The starting design is a 63-residue minibinder that lays two helices against its target, a cupin domain-containing protein from Bacteroidota.

Target sequence: MENNNWETEKKQVLDTVSKYIDITLTPFGKPQRQVIDVEKRDPMYGGNGVVYMLSLFEKDELVNNRIGVYMVLMNNGDQAGFHEHGSKKEQELYVLVHGKGEYIERIGEDNITRKFDLKKGNVTCIQGDNNYHSIINTGNEPLIIFVVTTYEAK

Starting design: DQRIRELIRQLIQAIQEATRVERQIAARGGRGTAALEAELNQIQRDIPRIAYELGRALKESPR

Predicted complex (target, then binder):
Amino acid sequence: MENNNWETEKKQVLDTVSKYIDITLTPFGKPQRQVIDVEKRDPMYGGNGVVYMLSLFEKDELVNNRIGVYMVLMNNGDQAGFHEHGSKKEQELYVLVHGKGEYIERIGEDNITRKFDLKKGNVTCIQGDNNYHSIINTGNEPLIIFVVTTYEAK
Amino acid sequence: DQRIRELIRQLIQAIQEATRVERQIAARGGRGTAALEAELNQIQRDIPRIAYELGRALKESPR
Repeated sequence: MENNNWETEKKQVLDTVSKYIDITLTPFGKPQRQVIDVEKRDPMYGGNGVVYMLSLFEKDELVNNRIGVYMVLMNNGDQAGFHEHGSKKEQELYVLVHGKGEYIERIGEDNITRKFDLKKGNVTCIQGDNNYHSIINTGNEPLIIFVVTTYEAK
Repeated sequence: DQRIRELIRQLIQAIQEATRVERQIAARGGRGTAALEAELNQIQRDIPRIAYELGRALKESPR
């Protein structure tokens, strides 16, 4: 019922993102696949604006690992708010595939430990207890990030 | 783009393999797991290496 408005928004997101990256990737497990789902976070972790997560996998194909394959911050100021992965023993990598962002790491509530301007090809990784990170679109084009979440290395 | 697609595929495969190996270690209750633990550590080192290769390929892309 409301699917028509969401389906239109989803198509607009995919059309926009496809200008910058190939969303028809064929990962293992299926003969052919492309982006199969779009999730909207409004907001994500208390951040500003909206964030889209573009998945390449059926829900059950990857167990024990959380993966948002492409995270997309469409507009300047859109933000994935501060969050942490250490309580789950996870590491999370961001690979910047398009756009410009500001990436901030923080210990606890207010102790900023790393702050970077990121652009295409930059890679970040966060892990460990009480480590929070956030990313904000600082450009005038979509910020597109390939996100990997997996368990921490020993 | 073919190189970028291949690197993304490799990265996703590495994550799935790490998950598989971790499950095998857990199933053994810590007994006789040295080879599996070495395999897991190698995969977890490969993940950031592949991510950085992807970053390099992206820097070299005309888009």

Along the binder's first helix, Arg5 forms a salt bridge with target Asp22, while Ile8, Leu11, Ile12 and Ile15 rest against target Leu25, Phe57, Phe146 and Val148. The second helix runs past target Ala153, Val123, Val95 and Val97, and the binder's tail ends beside target Lys120. All structures and binding effects described here come from computation, and none has been measured.

Each round makes one mutation in the current lead, the best design up to that point.

## Round 1: position 12

Binder Ile12 rests against target Phe57. What happens on changing isoleucine 12 to glutamate?

The mutation is predicted to be very harmful, and the starting design remains the current lead. No reliable bound arrangement emerges. A likely reason is that a carboxylate must shed water to sit against an aromatic ring and gets little in return.

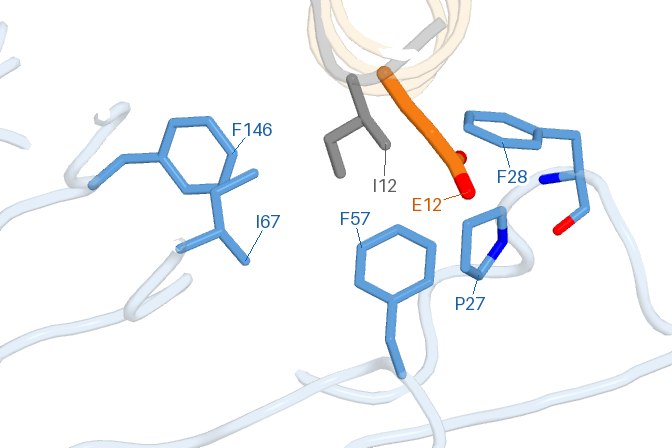
Isoleucine 12 to glutamate is overlaid on the earlier pose, with the old side chain gray, the new one orange, and target residues including Phe57 and Phe146 blue. Throughout, dashed lines are the polar contacts of just the one model drawn; only those that persist from model to model count as bonds in the text.

## Round 2: position 11

Next door, binder Leu11 touches the target's strand residues Phe146 and Val148. How does leucine 11 to histidine fare?

This variant is predicted to bind much more weakly, so leucine stays. Its placement is uncertain, but histidine's flat, polar ring is probably a poor substitute for leucine on two hydrophobic side chains.

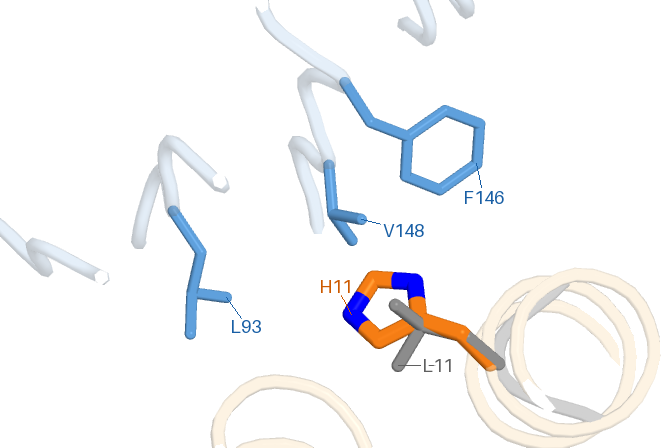
Leucine 11 to histidine is laid onto the earlier pose beside target Leu93, Phe146 and Val148.

## Round 3: position 11

What about leucine 11 to arginine, which offers target Phe146 and Val148 a longer, more flexible neighbour?

It too is predicted to be strongly harmful and is dropped. The model cannot settle on a complex. Taken together, the histidine and arginine results suggest that this patch needs a nonpolar partner.

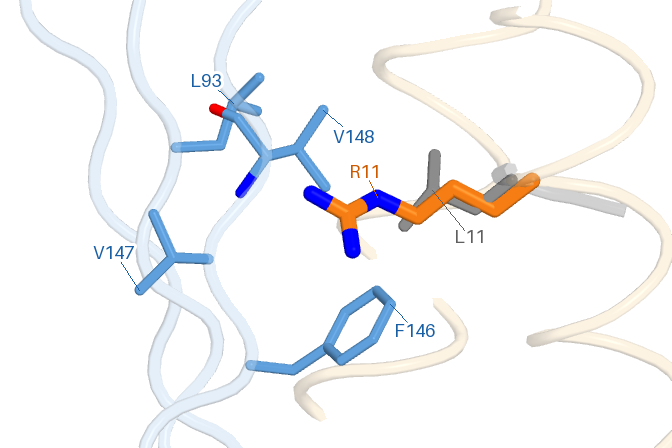
Leucine 11 to arginine is superimposed on the earlier pose near target Phe146, Val147 and Val148.

## Round 4: position 58

On the second helix, binder Leu58 lies against target Val97, Lys120 and Gly121. What does leucine 58 to arginine do?

Binding is predicted to be far weaker, and the current lead is unchanged. There is no trustworthy structure to inspect, though arginine plausibly gives up hydrophobic contact with target Val97 while bringing positive charge near target Lys120.

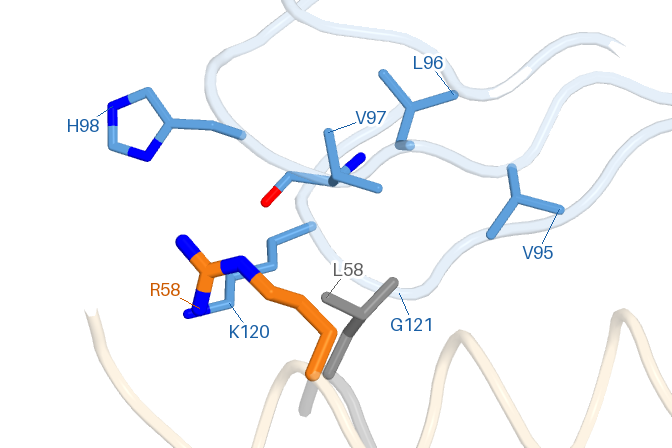
Leucine 58 to arginine is overlaid on the earlier pose among target Val97, Lys120 and Gly121.

## Round 5: position 22

Binder Glu22, late in the first helix, leans on target Tyr151. How does glutamate 22 to leucine compare?

The mutation is predicted to be harmful, so glutamate is kept. The variant has no dependable pose, and the old contact does not explain the loss, since leucine can also lie against a ring. Glutamate's polar end may matter here.

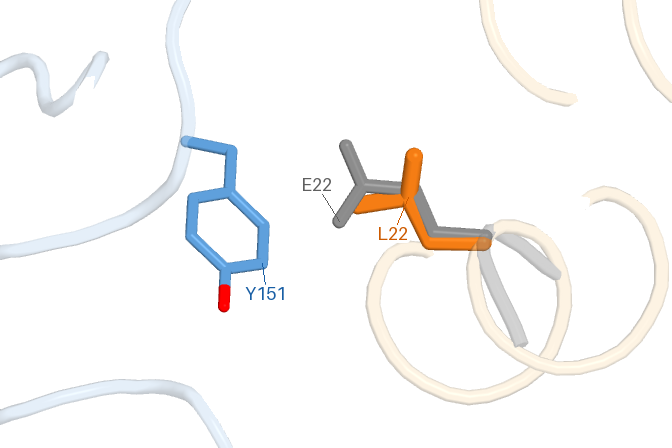
Glutamate 22 to leucine is laid onto the earlier pose next to target Tyr151.

## Round 6: position 58

Leucine 58 to isoleucine puts an isomer where the binder meets target Val97, Lys120 and Gly121. What follows?

The variant is predicted to bind more weakly and is set aside. Its contacts cannot be assigned with confidence. Isoleucine branches closer to the backbone, which may suit both the helix and this surface less well.

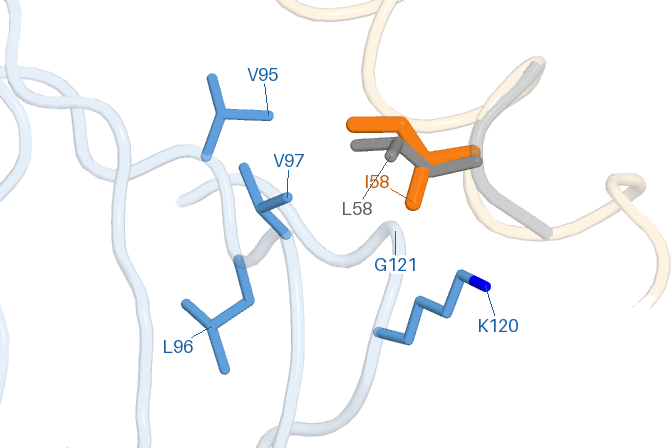
Leucine 58 to isoleucine appears with target Val95, Val97, Lys120 and Gly121.

## Round 7: position 19

Binder Thr19, in the first helix, touches Val63 in a target loop. What comes of threonine 19 to tyrosine?

This mutation is predicted to be harmful, and threonine remains. No convincing complex is found, perhaps because a large ring needs more room than the loop allows.

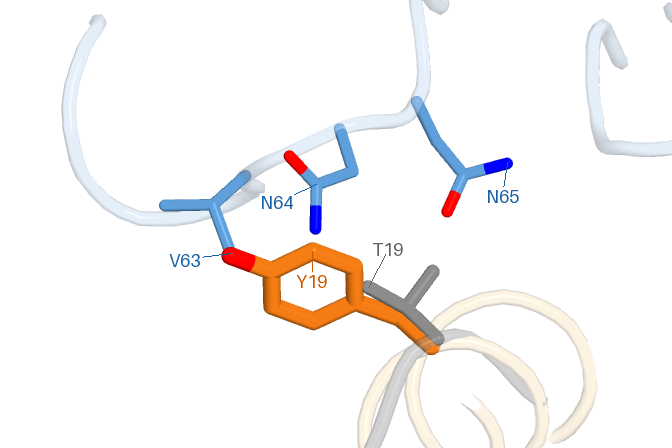
Threonine 19 to tyrosine is superimposed on the earlier pose by target Val63, Asn64 and Asn65.

## Round 8: position 58

How does the binder's contact with target Val97, Lys120 and Gly121 respond to leucine 58 to tyrosine?

The change is predicted to be harmless but no real gain, so leucine stays. Tyr58 still reaches target Val97 and Lys120, although both it and binder Lys59 lose touch with target Gly121. An uncharged ring, which branches no nearer the backbone than leucine does, apparently supplies comparable packing.

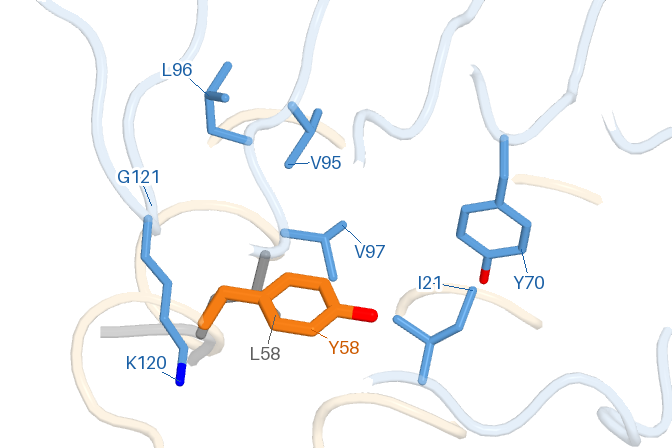
Leucine 58 to tyrosine is shown among target Tyr70, Val97, Lys120 and Gly121.

## Round 9: position 63

The binder's terminal Arg63 hydrogen-bonds through its backbone to target Lys120. What is the effect of arginine 63 to lysine?

Predicted binding is about the same, and the current lead stands. Lys63 only grazes target Lys120, which suggests that the hydrogen bond at this chain end contributes little.

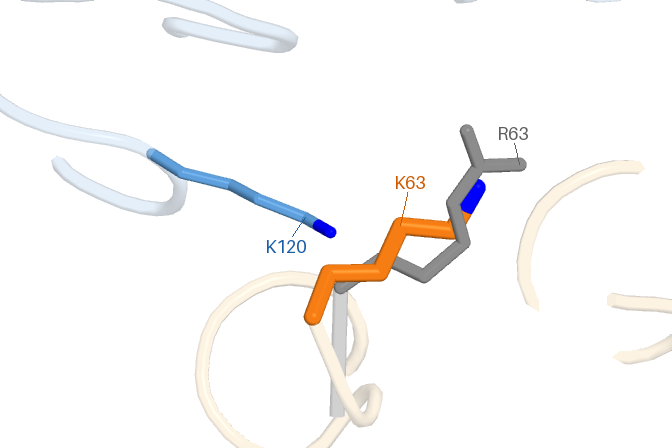
Arginine 63 to lysine is shown near target Lys120, with the old binder laid onto the new pose.

## Round 10: position 23

Binder Arg23, in the first helix, sits against target Val63. Where does arginine 23 to glutamate take the design?

It is predicted to bind more weakly, so arginine is retained. The bound geometry is unresolved, but the same target loop carries Asp60 and Glu61, which could repel a new negative charge.

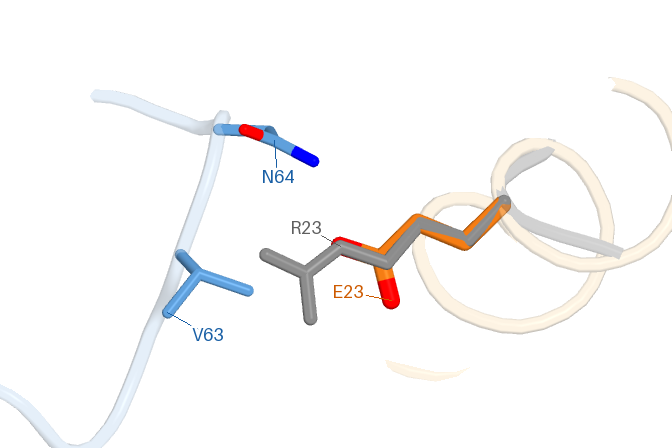
Arginine 23 to glutamate is overlaid on the earlier pose beside target Val63 and Asn64.

## Round 11: position 58

Leucine 58 to aspartate places a short acid where leucine meets target Val97, Lys120 and Gly121. How does that turn out?

The mutation is predicted to be severely harmful and is discarded. No reliable pose results. Any attraction to target Lys120 seems too small to repay the lost hydrophobic surface, and charges of both signs have now fared badly here.

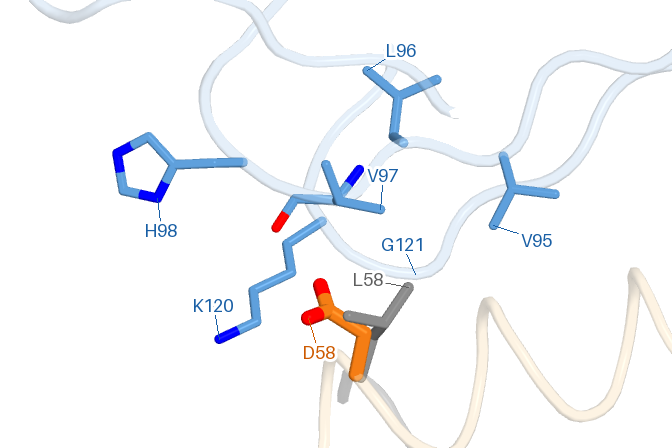
Leucine 58 to aspartate is laid onto the earlier pose near target Val97, Lys120 and Gly121.

## Round 12: position 19

Back at the binder's contact with target Val63, what does threonine 19 to phenylalanine bring?

Weaker binding is predicted, and threonine again stays. The placement is doubtful, but since phenylalanine lacks tyrosine's hydroxyl and also loses ground, their shared bulk is the likelier cause.

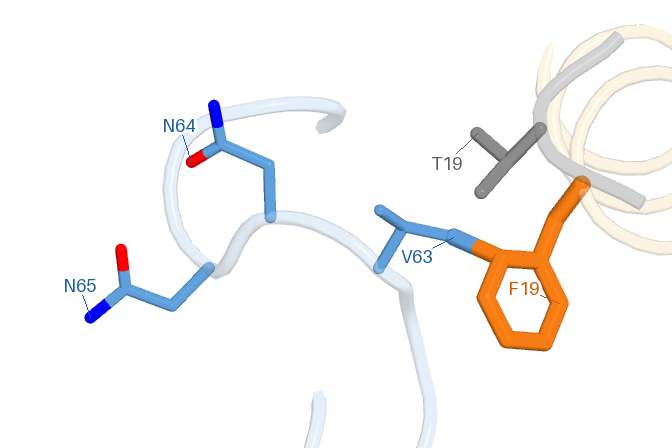
Threonine 19 to phenylalanine appears beside target Val63, Asn64 and Asn65.

## Round 13: position 15

In the middle of the first helix, binder Ile15 touches target Val148. What happens with isoleucine 15 to leucine?

The variant is predicted to bind far more tightly and becomes the current lead. Leu15 keeps target Val148 and adds target Phe57, Leu62 and Arg66, while binder Ile47 gains contact with target Thr150. Moving the branch one carbon outward seems to let the side chain fill the space between the target's strand and loop.

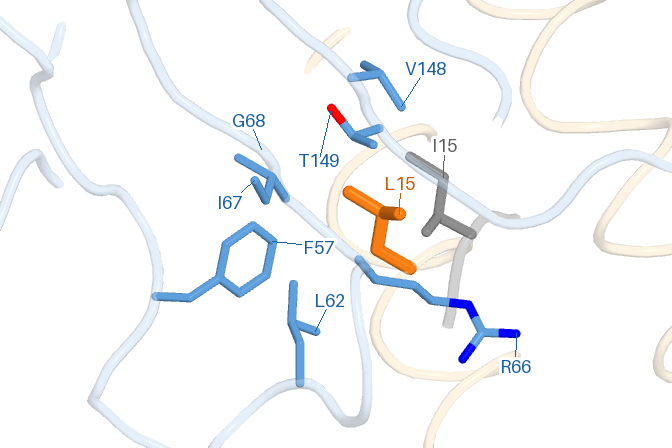
Isoleucine 15 to leucine is shown among target Phe57, Leu62, Arg66 and Val148.

## Round 14: position 12

In the current lead, binder Ile12 meets target Arg33, Leu56 and Phe57. What does the same swap, isoleucine 12 to leucine, do here?

It is predicted to be harmless, with no clear benefit, and is not carried forward. Leu12 holds those partners and adds target Phe146. Either isomer probably covers this patch adequately, so an added contact need not mean a better design.

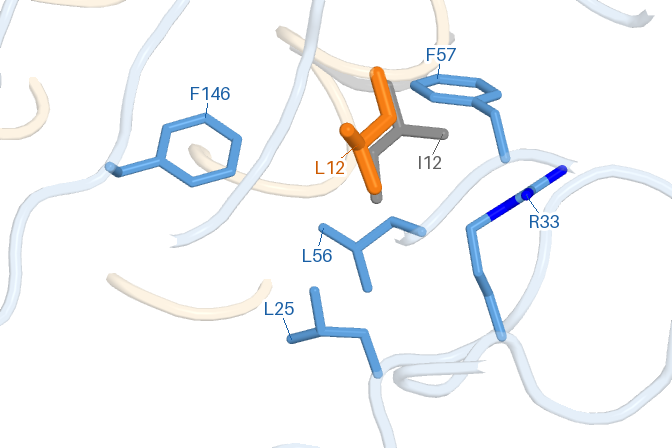
Isoleucine 12 to leucine appears with target Arg33, Leu56, Phe57 and Phe146.

## Round 15: position 58

With Leu15 in the binder, its Leu58 still rests on target Val97, Lys120 and Gly121. How does leucine 58 to arginine fare in this setting?

Once more it is predicted to be very harmful, and leucine stays. Arg58 finds no lasting partner and the binder shifts. Its Arg5 loses the salt bridge to target Asp22, its Ile8 leaves target Leu25, and its Gln16 leaves target Phe57. A mismatch on one helix can apparently unseat the other.

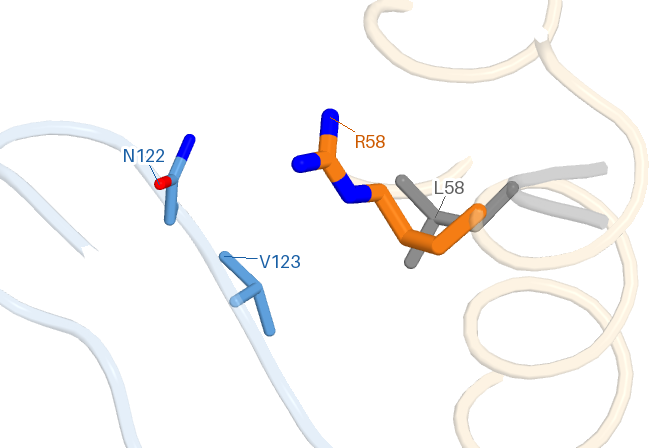
Leucine 58 to arginine is shown near target Asn122 and Val123, with the old binder laid onto the new pose.

## Round 16: position 44

Binder Gln44, on the second helix, hydrogen-bonds to target Thr150 and touches target Ala153. What results from glutamine 44 to aspartate?

The mutation is predicted to be helpful and joins Leu15 in the current lead. Asp44 forms a salt bridge with target Arg66 and hydrogen-bonds to target Thr150 through both side chain and backbone. It also lies against target Tyr151 and bonds to that residue's backbone. Elsewhere, binder Glu22 gains contact with target Asn64 and Arg66, and binder Ile47 with target Val148. A short acid probably suits this site because a positive charge and hydrogen-bond donors are all within reach.

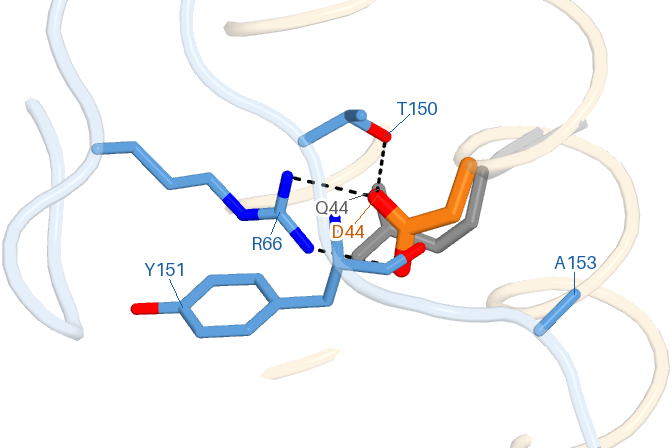
Glutamine 44 to aspartate is shown with target Arg66, Thr150, Tyr151 and Ala153.

## Round 17: position 51

Binder Ala51, also on the second helix, only brushes target Leu93, Val95, Val123 and Val148. What about alanine 51 to methionine?

This variant is predicted to bind much more weakly, so alanine remains. Met51 reaches target Gln91, Glu92, Leu93, Cys125 and Thr150, but binder Glu22 loses its hold on target Val63 and Asn64. The longer side chain may act as a wedge, making local contacts at the expense of the overall fit.

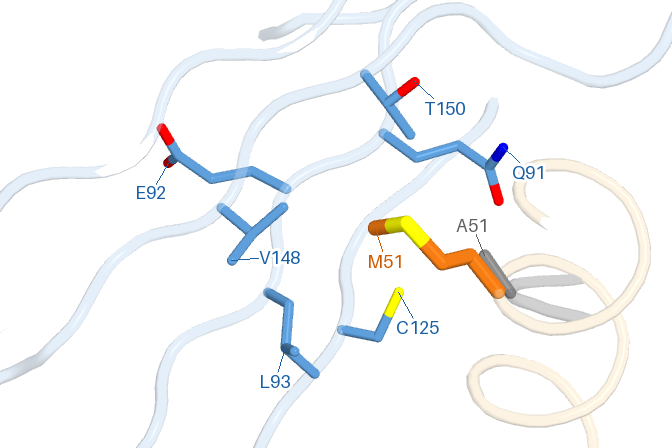
Alanine 51 to methionine appears near target Gln91, Leu93, Cys125 and Thr150, with the old binder laid onto the new pose.

## Round 18: position 40

Earlier in that helix, binder Leu40 makes glancing contact with target Arg66. How does leucine 40 to glycine play out?

The mutation is predicted to be harmless, though it does not displace the current lead. Gly40 has no stable target contact, and binder Glu22 loses packing with target Asn64 and Arg66 and its hydrogen bond to the former. Meanwhile binder Leu15 gains target Ile67, and binder Thr19 and Arg23 hydrogen-bond to the backbones of target Val63 and Glu61, respectively. The gains and losses may simply cancel.

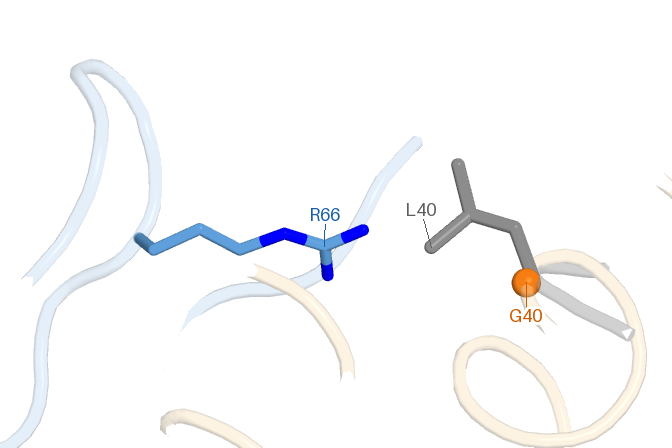
Leucine 40 to glycine is shown beside target Arg66.

## Round 19: position 23

Binder Arg23 now hydrogen-bonds to the backbone of target Asp60 as well as touching target Val63. What does arginine 23 to asparagine change?

The variant is predicted to bind about as tightly, and arginine is kept. Asn23 scarcely reaches target Val63. Arginine's contacts thus look dispensable, and the earlier loss with glutamate more likely reflects its negative charge.

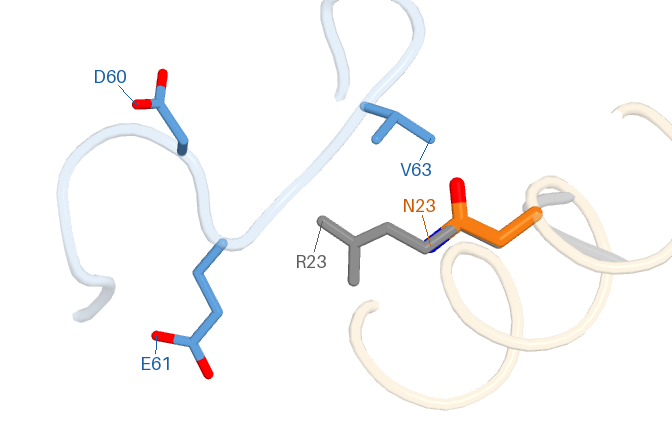
Arginine 23 to asparagine appears with target Asp60, Glu61 and Val63.

## What this target wants

The best design overall carries isoleucine 15 to leucine and glutamine 44 to aspartate. It is predicted to bind far more tightly than the start, with a confidently modelled interface.

Final design: DQRIRELIRQLIQALQEATRVERQIAARGGRGTAALEAELNQIDRDIPRIAYELGRALKESPR

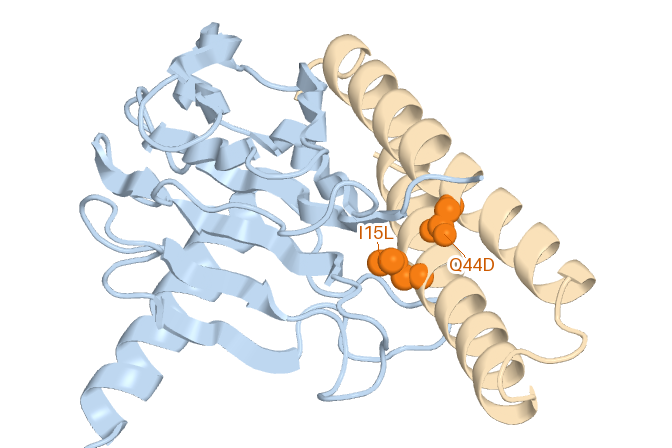
The whole final complex has the target in pale blue and the binder in pale orange, with binder Leu15 and Asp44 as orange spheres.

The predictions favor a hydrophobic face on the binder's first helix, with positions 11, 12 and 15 covering target Phe57, Leu62, Phe146 and Val148. Leucine suits position 11, either leucine or isoleucine serves at 12, and leucine is strongly preferred to isoleucine at 15. On the second helix, position 58 does best with leucine or tyrosine against target Val97 and Lys120.

They also favor a polar network around target Arg66, with binder Glu22 and Asp44 forming salt bridges to it and Asp44 hydrogen-bonding to target Thr150 and Tyr151. The binder has some freedom elsewhere, tolerating asparagine at 23, glycine at 40 and lysine at 63.

On the same predictions, a binder should avoid histidine or arginine at 11, glutamate at 12 or 23, leucine at 22, and a charge or isoleucine at 58. Positions 19 and 51 are best left small, as threonine and alanine.